Fitting an antibody Fv to a bacterial superoxide dismutase

A lysine, set in a helix between two alanines, is the most distinctive residue of this site on a superoxide dismutase from Pseudomonadota. Around it lie helices, loops and short stretches of strand.

The target, possibly one domain of the protein: MRILCLDIPAPGASLEKYAPHLNAEALHAWGLYKSGFIRDIYFRQDRPGVAIFLECDSVDEAMSVMAEFPLAKAGLLSFECIPLGSFINWENLFAAEFKNKE

The starting Fv: VH: QVQLLESGGKLVKPGGSLRLSCAASGFKFRVTPMIWIRQAPGKGLEWISYISAIGVLQIYADSLMGRFTISRDNAKNSLYLQMNSLRTEDTAVYYCARYLLIRQEGNPNALAIDHWGQGTLVTVSS VL: DIVMTQSPLSLPVTPGEPASISCRSSQSLVGFDGDDMLEWYLQKPGQSPQLLIYLASNRASGVPDRFSGSGSGTDFTLKISRVEAEDAGVYYCMQDDLNRFTFGGGTKVEIK

All structures and binding effects described here are computed, and none is measured. Numbering is sequential along each chain, and binder residues are marked heavy-chain or light-chain. Each candidate is compared with the parent sequence, the best design up to that point.

Is heavy-chain I54L+Q58T expected to enhance affinity or reduce it? It is expected to reduce it. These CDR-H2 replacements shift a hydrophobic branch and shorten a polar side chain. Neither the starting design nor the candidate docks reliably, so contacts cannot explain the difference.

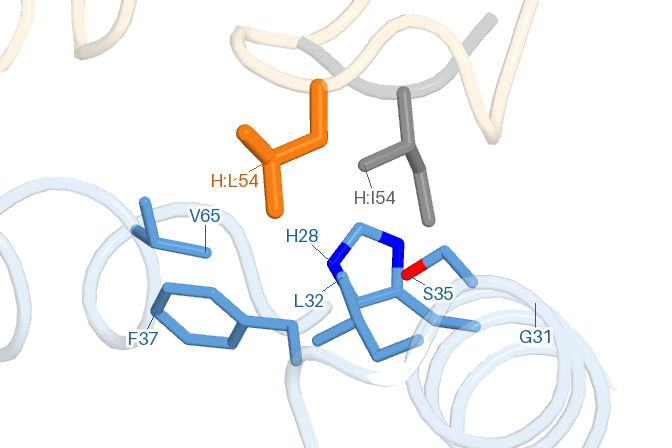
Heavy-chain I54L near target Leu32, Phe37 and Val65, with the old side chain gray, the new one orange and target residues blue. Here and below, any dashes link polar atoms that lie close in one sampled model; the text goes by what most predictions agree on, which may be fewer bonds.

True or false: light-chain L98Y makes the Fv a weaker binder. True, by prediction. An aromatic ring with a hydroxyl replaces an aliphatic side chain in CDR-L3, and the Fv's position remains uncertain.

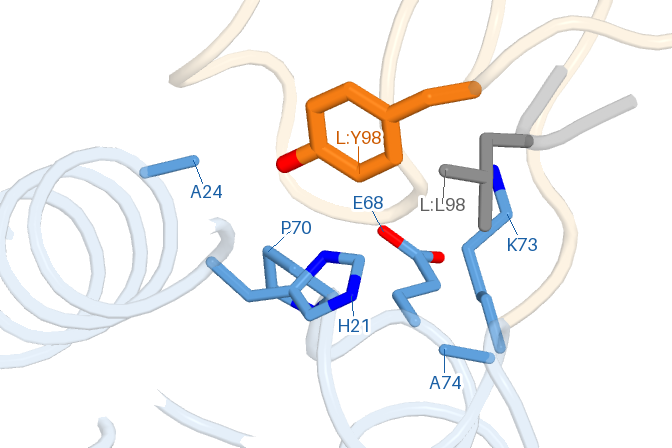
Light-chain L98Y with target Pro70, Lys73 and Ala74.

What consequence does heavy-chain V31I with light-chain D33L+L98F have for binding? Predicted binding becomes weaker. The candidate adds hydrophobic bulk to CDR-H1, CDR-L1 and CDR-L3 and removes a negative charge. With no dependable pose, no single replacement can be blamed.

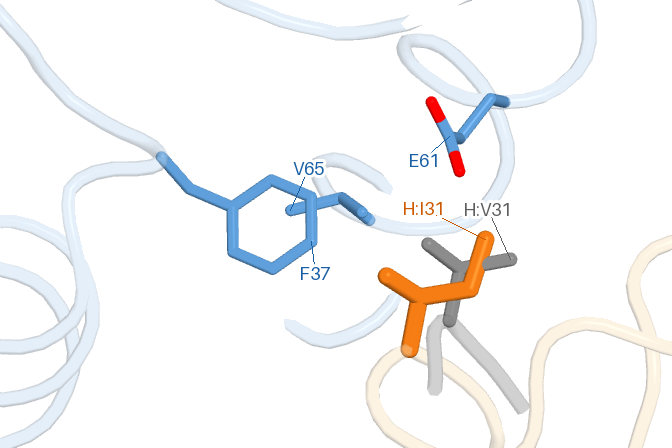
Heavy-chain V31I with target Phe37, Glu61 and Val65.

Should heavy-chain R30H+Y50W raise or lower affinity? It is predicted to lower it. CDR-H1 gives up a full positive charge and CDR-H2 gains a larger ring, but there are still no trustworthy contacts to interpret.

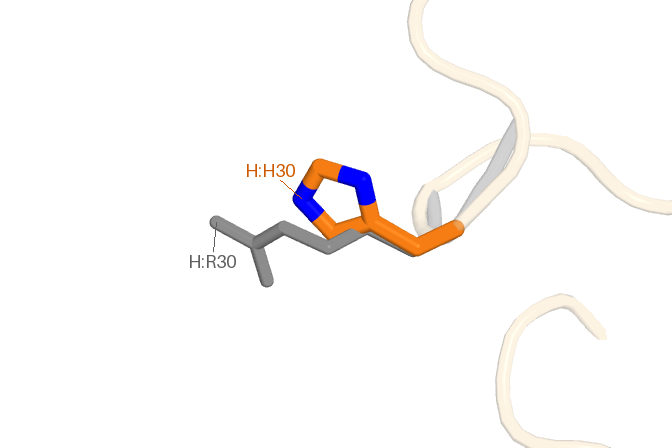
Heavy-chain R30H, with the old binder laid onto the new pose and no target residue close enough to draw.

True or false: light-chain F32Y weakens binding. True, as modelled. The replacement only adds a hydroxyl to a CDR-L1 ring, and the unsettled docking leaves the cause unknown.

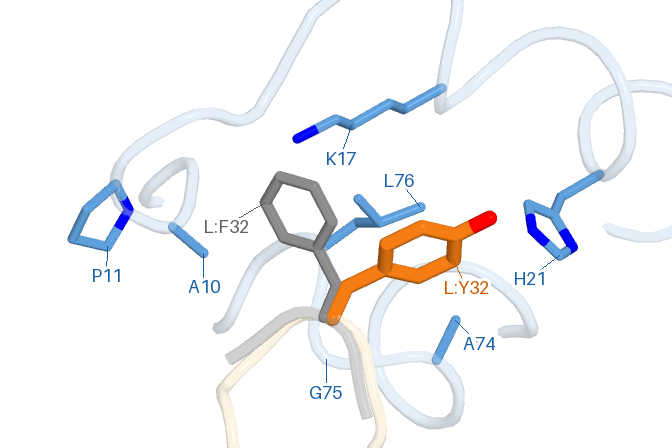
Light-chain F32Y with target Ala10, Lys17, Gly75 and Leu76.

What does heavy-chain R30K do to binding? Computed binding weakens. Lysine keeps the CDR-H1 charge but lacks arginine's broad hydrogen-bonding group. Whether that matters cannot be seen without a reliable pose.

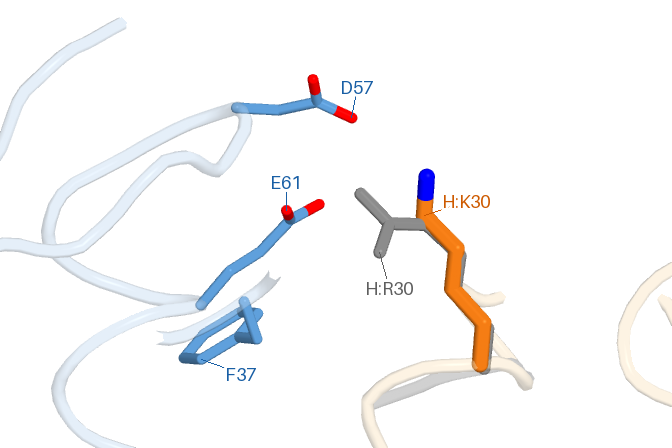
Heavy-chain R30K with target Phe37, Asp57 and Glu61.

Is heavy-chain K28E with light-chain N99Q expected to help or harm affinity? It is expected to harm it. One replacement reverses a CDR-H1 charge and the other lengthens a CDR-L3 amide. Neither version has a settled interface, and the starting design remains the parent sequence.

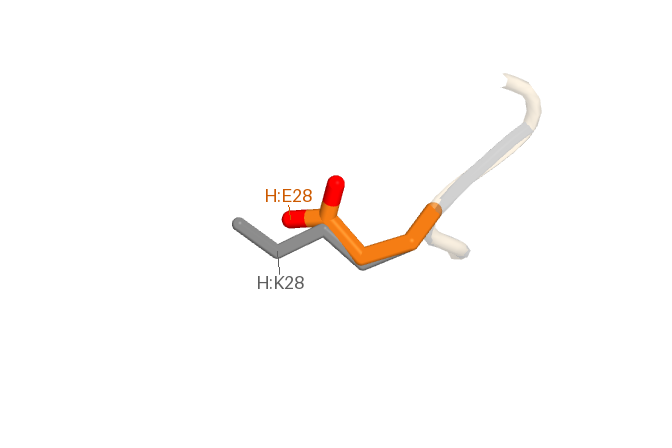
Heavy-chain K28E, with the old binder laid onto the new pose and no target residue within drawing range.

True or false: heavy-chain V31A+I54H makes the Fv bind more weakly. False; predicted binding strengthens, and a credible pose appears. Heavy-chain Ala31 in CDR-H1 rests against target Glu61, while heavy-chain His54 in CDR-H2 lies against target Leu32, Phe37 and Val65. A small residue may let the loop approach the helix, and a flat ring may suit the hydrophobic patch. Their separate shares are unknown, and both are carried forward.

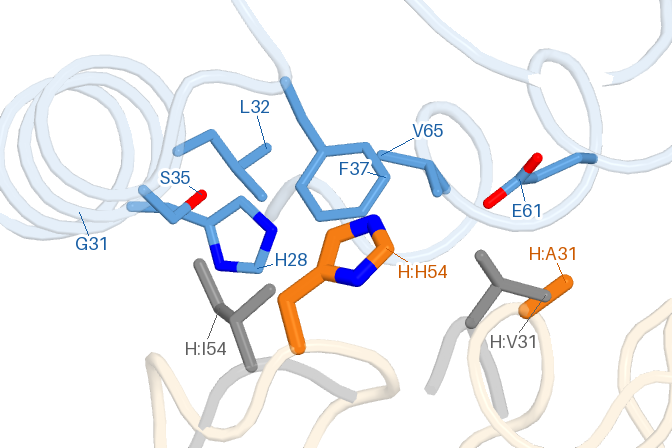
Heavy-chain I54H and V31A with target Leu32, Phe37, Glu61 and Val65.

How does heavy-chain N109V with light-chain G31Y+L98Y affect binding? Predicted binding becomes much weaker, and the pose is lost. In the parent sequence, heavy-chain Asn109 in CDR-H3 grazes target Met63, light-chain Gly31 in CDR-L1 grazes target Ala74, and light-chain Leu98 sits against target Lys73 and Ala74. The tyrosines may crowd the surface around that alanine, though the three replacements cannot be separated.

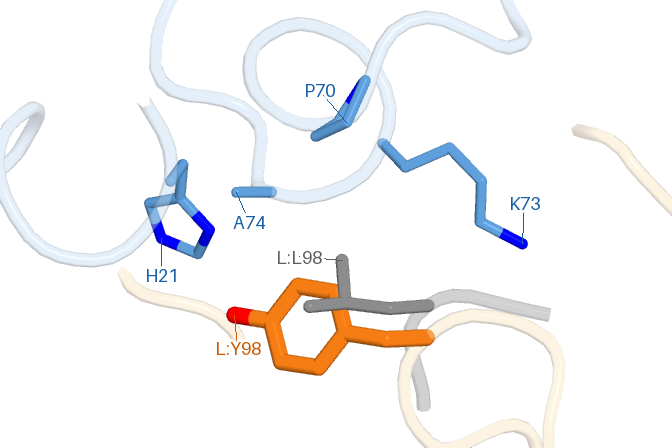
Light-chain L98Y with target His21, Pro70, Lys73 and Ala74.

Is heavy-chain Y50R expected to enhance or reduce affinity? It is expected to reduce it sharply. Heavy-chain Tyr50 hydrogen-bonds to target Glu68, whereas the candidate has no reliable pose. Arginine could in principle pair with a glutamate, but target Lys73 is also nearby and may repel it.

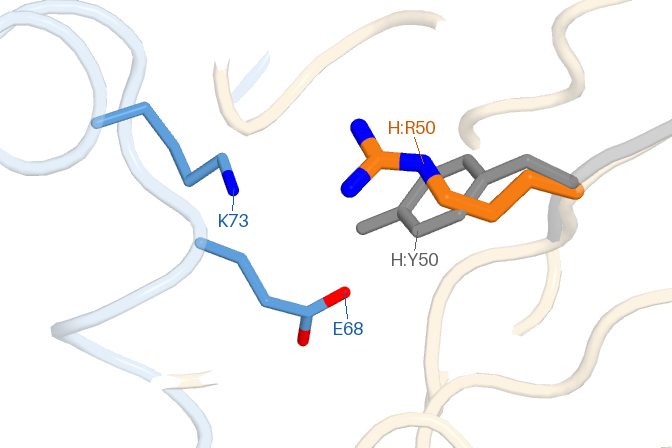
Heavy-chain Y50R, with the variant laid onto the earlier design's pose beside target Glu68 and Lys73.

True or false: heavy-chain L111F weakens binding. False; modelled binding becomes much stronger. The CDR-H3 leucine touches target Ala67 and Glu68, while the phenylalanine rests on Ala67 alone. Elsewhere, hydrogen bonds form from the backbone of heavy-chain Ala31 to target Ser64, and from heavy-chain His54 to target Ser35. Alanine leaves room for a ring to lie against the helix, which may seat the whole Fv better. The replacement joins the parent sequence.

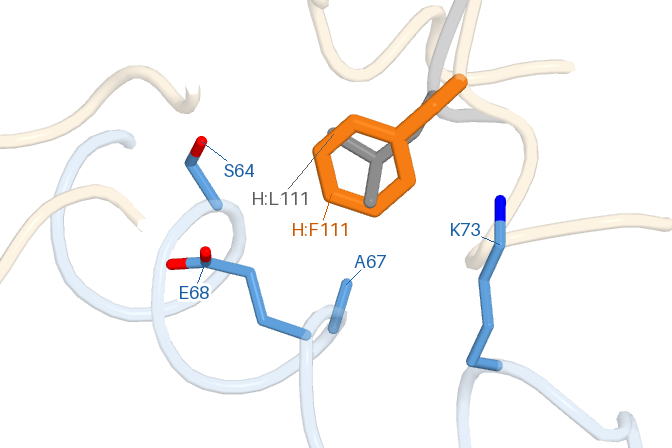
Heavy-chain L111F with target Ser64, Ala67, Glu68 and Lys73.

What consequence does light-chain D96K have? Binding is predicted to weaken. The CDR-L3 aspartate forms a salt bridge with target Lys73, whereas the new lysine finds no lasting partner. Heavy-chain Tyr99 also loses its hydrogen bond to target Lys73, and light-chain Asp33 leaves target Gly75. The charge reversal seems to unsettle the surrounding contacts too.

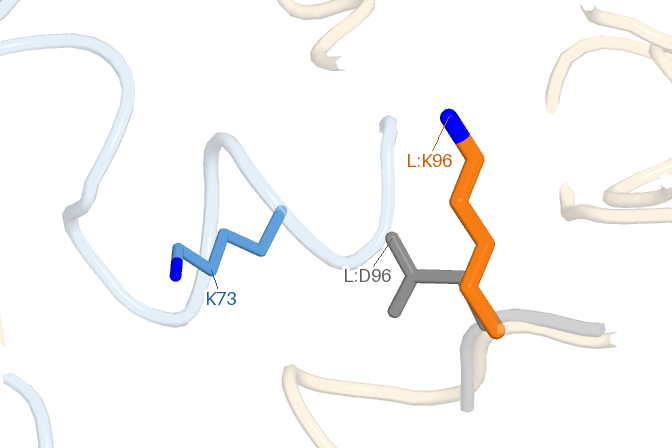
Light-chain D96K with target Lys73.

Should heavy-chain K28R+V56S+Y99W raise or lower affinity? It is predicted to lower it greatly, and the docking becomes uncertain. In the parent sequence, heavy-chain Lys28 forms a salt bridge with target Asp57 and leans on Glu61. Heavy-chain Val56 covers target His28, Gly31 and Leu32, and heavy-chain Tyr99 hydrogen-bonds to target Lys73. Arginine keeps the charge, but serine gives up hydrophobic surface and tryptophan lacks the hydroxyl. Any of the three could contribute.

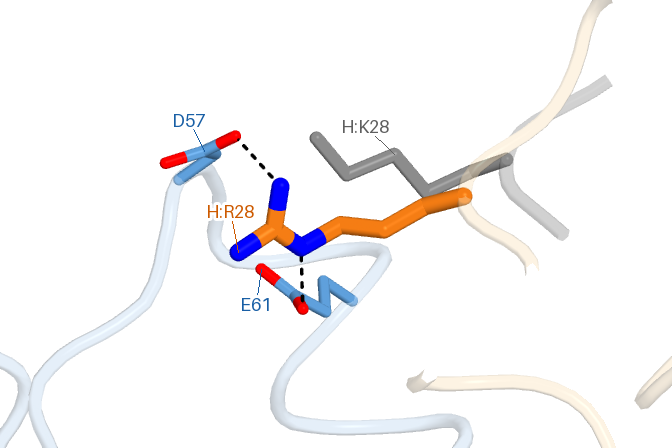
Heavy-chain K28R with target Asp57 and Glu61.

True or false: heavy-chain A53S+V56I with light-chain L98M gives a weaker binder. False; it is predicted to bind more strongly. In CDR-H2, heavy-chain Ser53 keeps alanine's backbone hydrogen bond to target Glu68 and adds one through its hydroxyl. Heavy-chain Ile56 covers the same patch as valine with a larger side chain. Flexible light-chain Met98 retains target Lys73 and Ala74 and also reaches Pro70. Together these appear to outweigh a lost salt bridge between heavy-chain Arg103 and target Asp60. None earns the credit alone, and all three are kept.

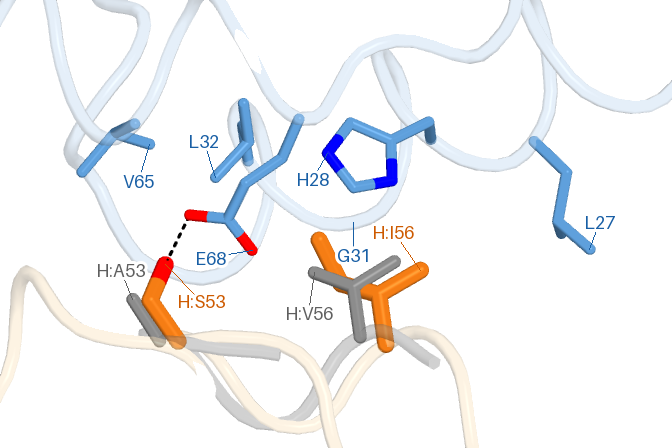
Heavy-chain V56I and A53S with target His28, Gly31, Leu32 and Glu68.

What does heavy-chain N109D with light-chain F32V do to binding? Very little; predicted binding is about the same. Heavy-chain Asn109 hydrogen-bonds to the backbone of target Ala72 and Leu77, while aspartate merely brushes target Met63. Light-chain Phe32 spreads across target Ala10, Gly12, Ala13, Lys17, Gly75 and Leu76, while valine keeps only Leu76. Heavy-chain Leu101 and Pro108 also slip off target Met63 and Ser78, respectively. The salt bridge from heavy-chain Arg103 to target Asp60 returns and may compensate, but the contacts do not fully explain the tie. The parent sequence stays.

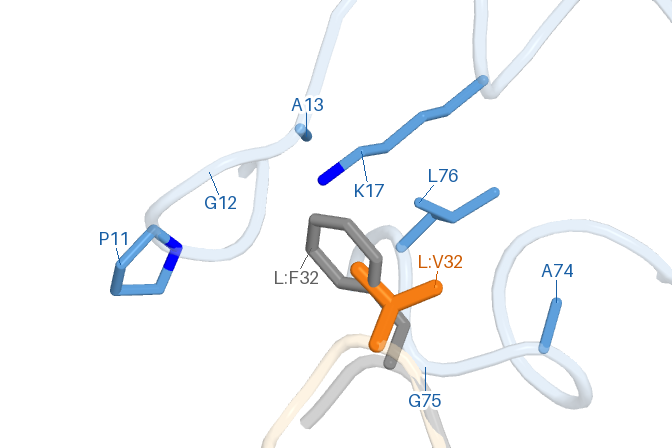
Light-chain F32V with target Gly12, Ala13, Lys17, Gly75 and Leu76.

On this parent sequence, is heavy-chain Y50R expected to enhance or reduce affinity? It is expected to reduce it. The tyrosine now only skims target Glu68, and the arginine lands close to the like charge of target Lys73, supporting repulsion as a cause. The pose survives but shifts. Heavy-chain His54 leaves target Phe37 and Val65 for a hydrogen bond with target His28, heavy-chain Arg30 moves onto target Phe37, and heavy-chain Lys28 loses target Glu61.

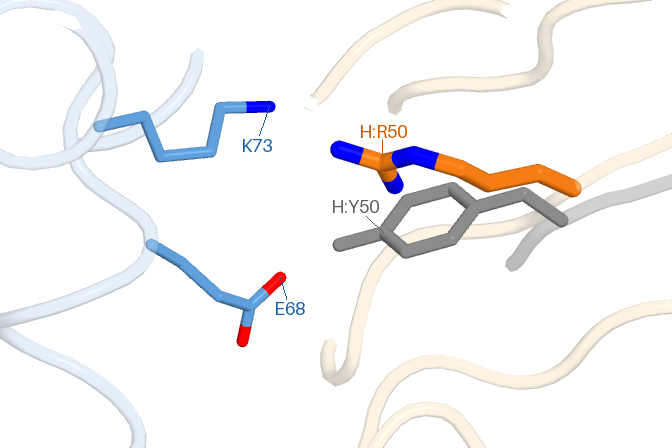
Heavy-chain Y50R with target Glu68 and Lys73.

The best design overall carries heavy-chain V31A+A53S+I54H+V56I+L111F and light-chain L98M. It has a confidently modelled interface and is predicted to bind far better than the start.

Its sequence: VH: QVQLLESGGKLVKPGGSLRLSCAASGFKFRATPMIWIRQAPGKGLEWISYISSHGILQIYADSLMGRFTISRDNAKNSLYLQMNSLRTEDTAVYYCARYLLIRQEGNPNAFAIDHWGQGTLVTVSS VL: DIVMTQSPLSLPVTPGEPASISCRSSQSLVGFDGDDMLEWYLQKPGQSPQLLIYLASNRASGVPDRFSGSGSGTDFTLKISRVEAEDAGVYYCMQDDMNRFTFGGGTKVEIK

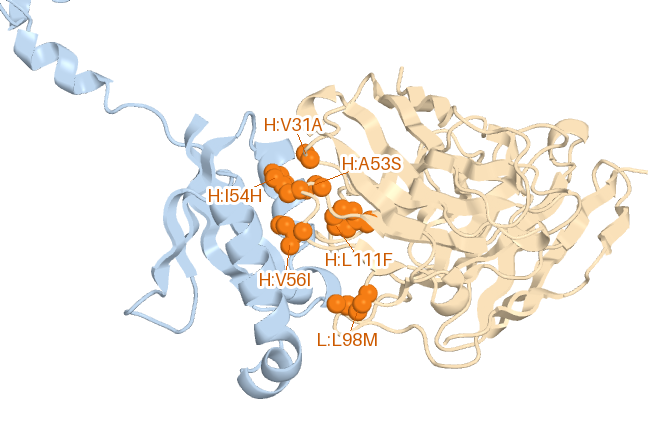
The whole final complex, with the target pale blue, the binder pale orange and side chains that differ from the start as orange spheres.

What does this target want from a binder? The predictions favor an acid and hydrogen-bond partners around target Lys73, supplied by light-chain Asp96 and Asn99 and heavy-chain Tyr99. Target Asp57 and Glu61 suit positive charges, supplied by heavy-chain Lys28 and Arg30.

Along the helix from target Glu61 to Glu68, the clearest predicted gain comes from an aromatic ring at heavy-chain 111, over target Ala67. With less certainty, since they arrive in groups, the predictions favor a small residue at heavy-chain 31, a hydroxyl at heavy-chain 53, histidine at heavy-chain 54, a branched hydrophobic side chain at heavy-chain 56 and a flexible one at light-chain 98. Light-chain Phe32 and heavy-chain Asn109 contact the target but can be replaced together at little predicted cost.

The predictions argue against positive charge near target Lys73, at either light-chain 96 or heavy-chain 50. More tentatively, they disfavor an aromatic ring at light-chain 98, where every candidate carrying one fares worse.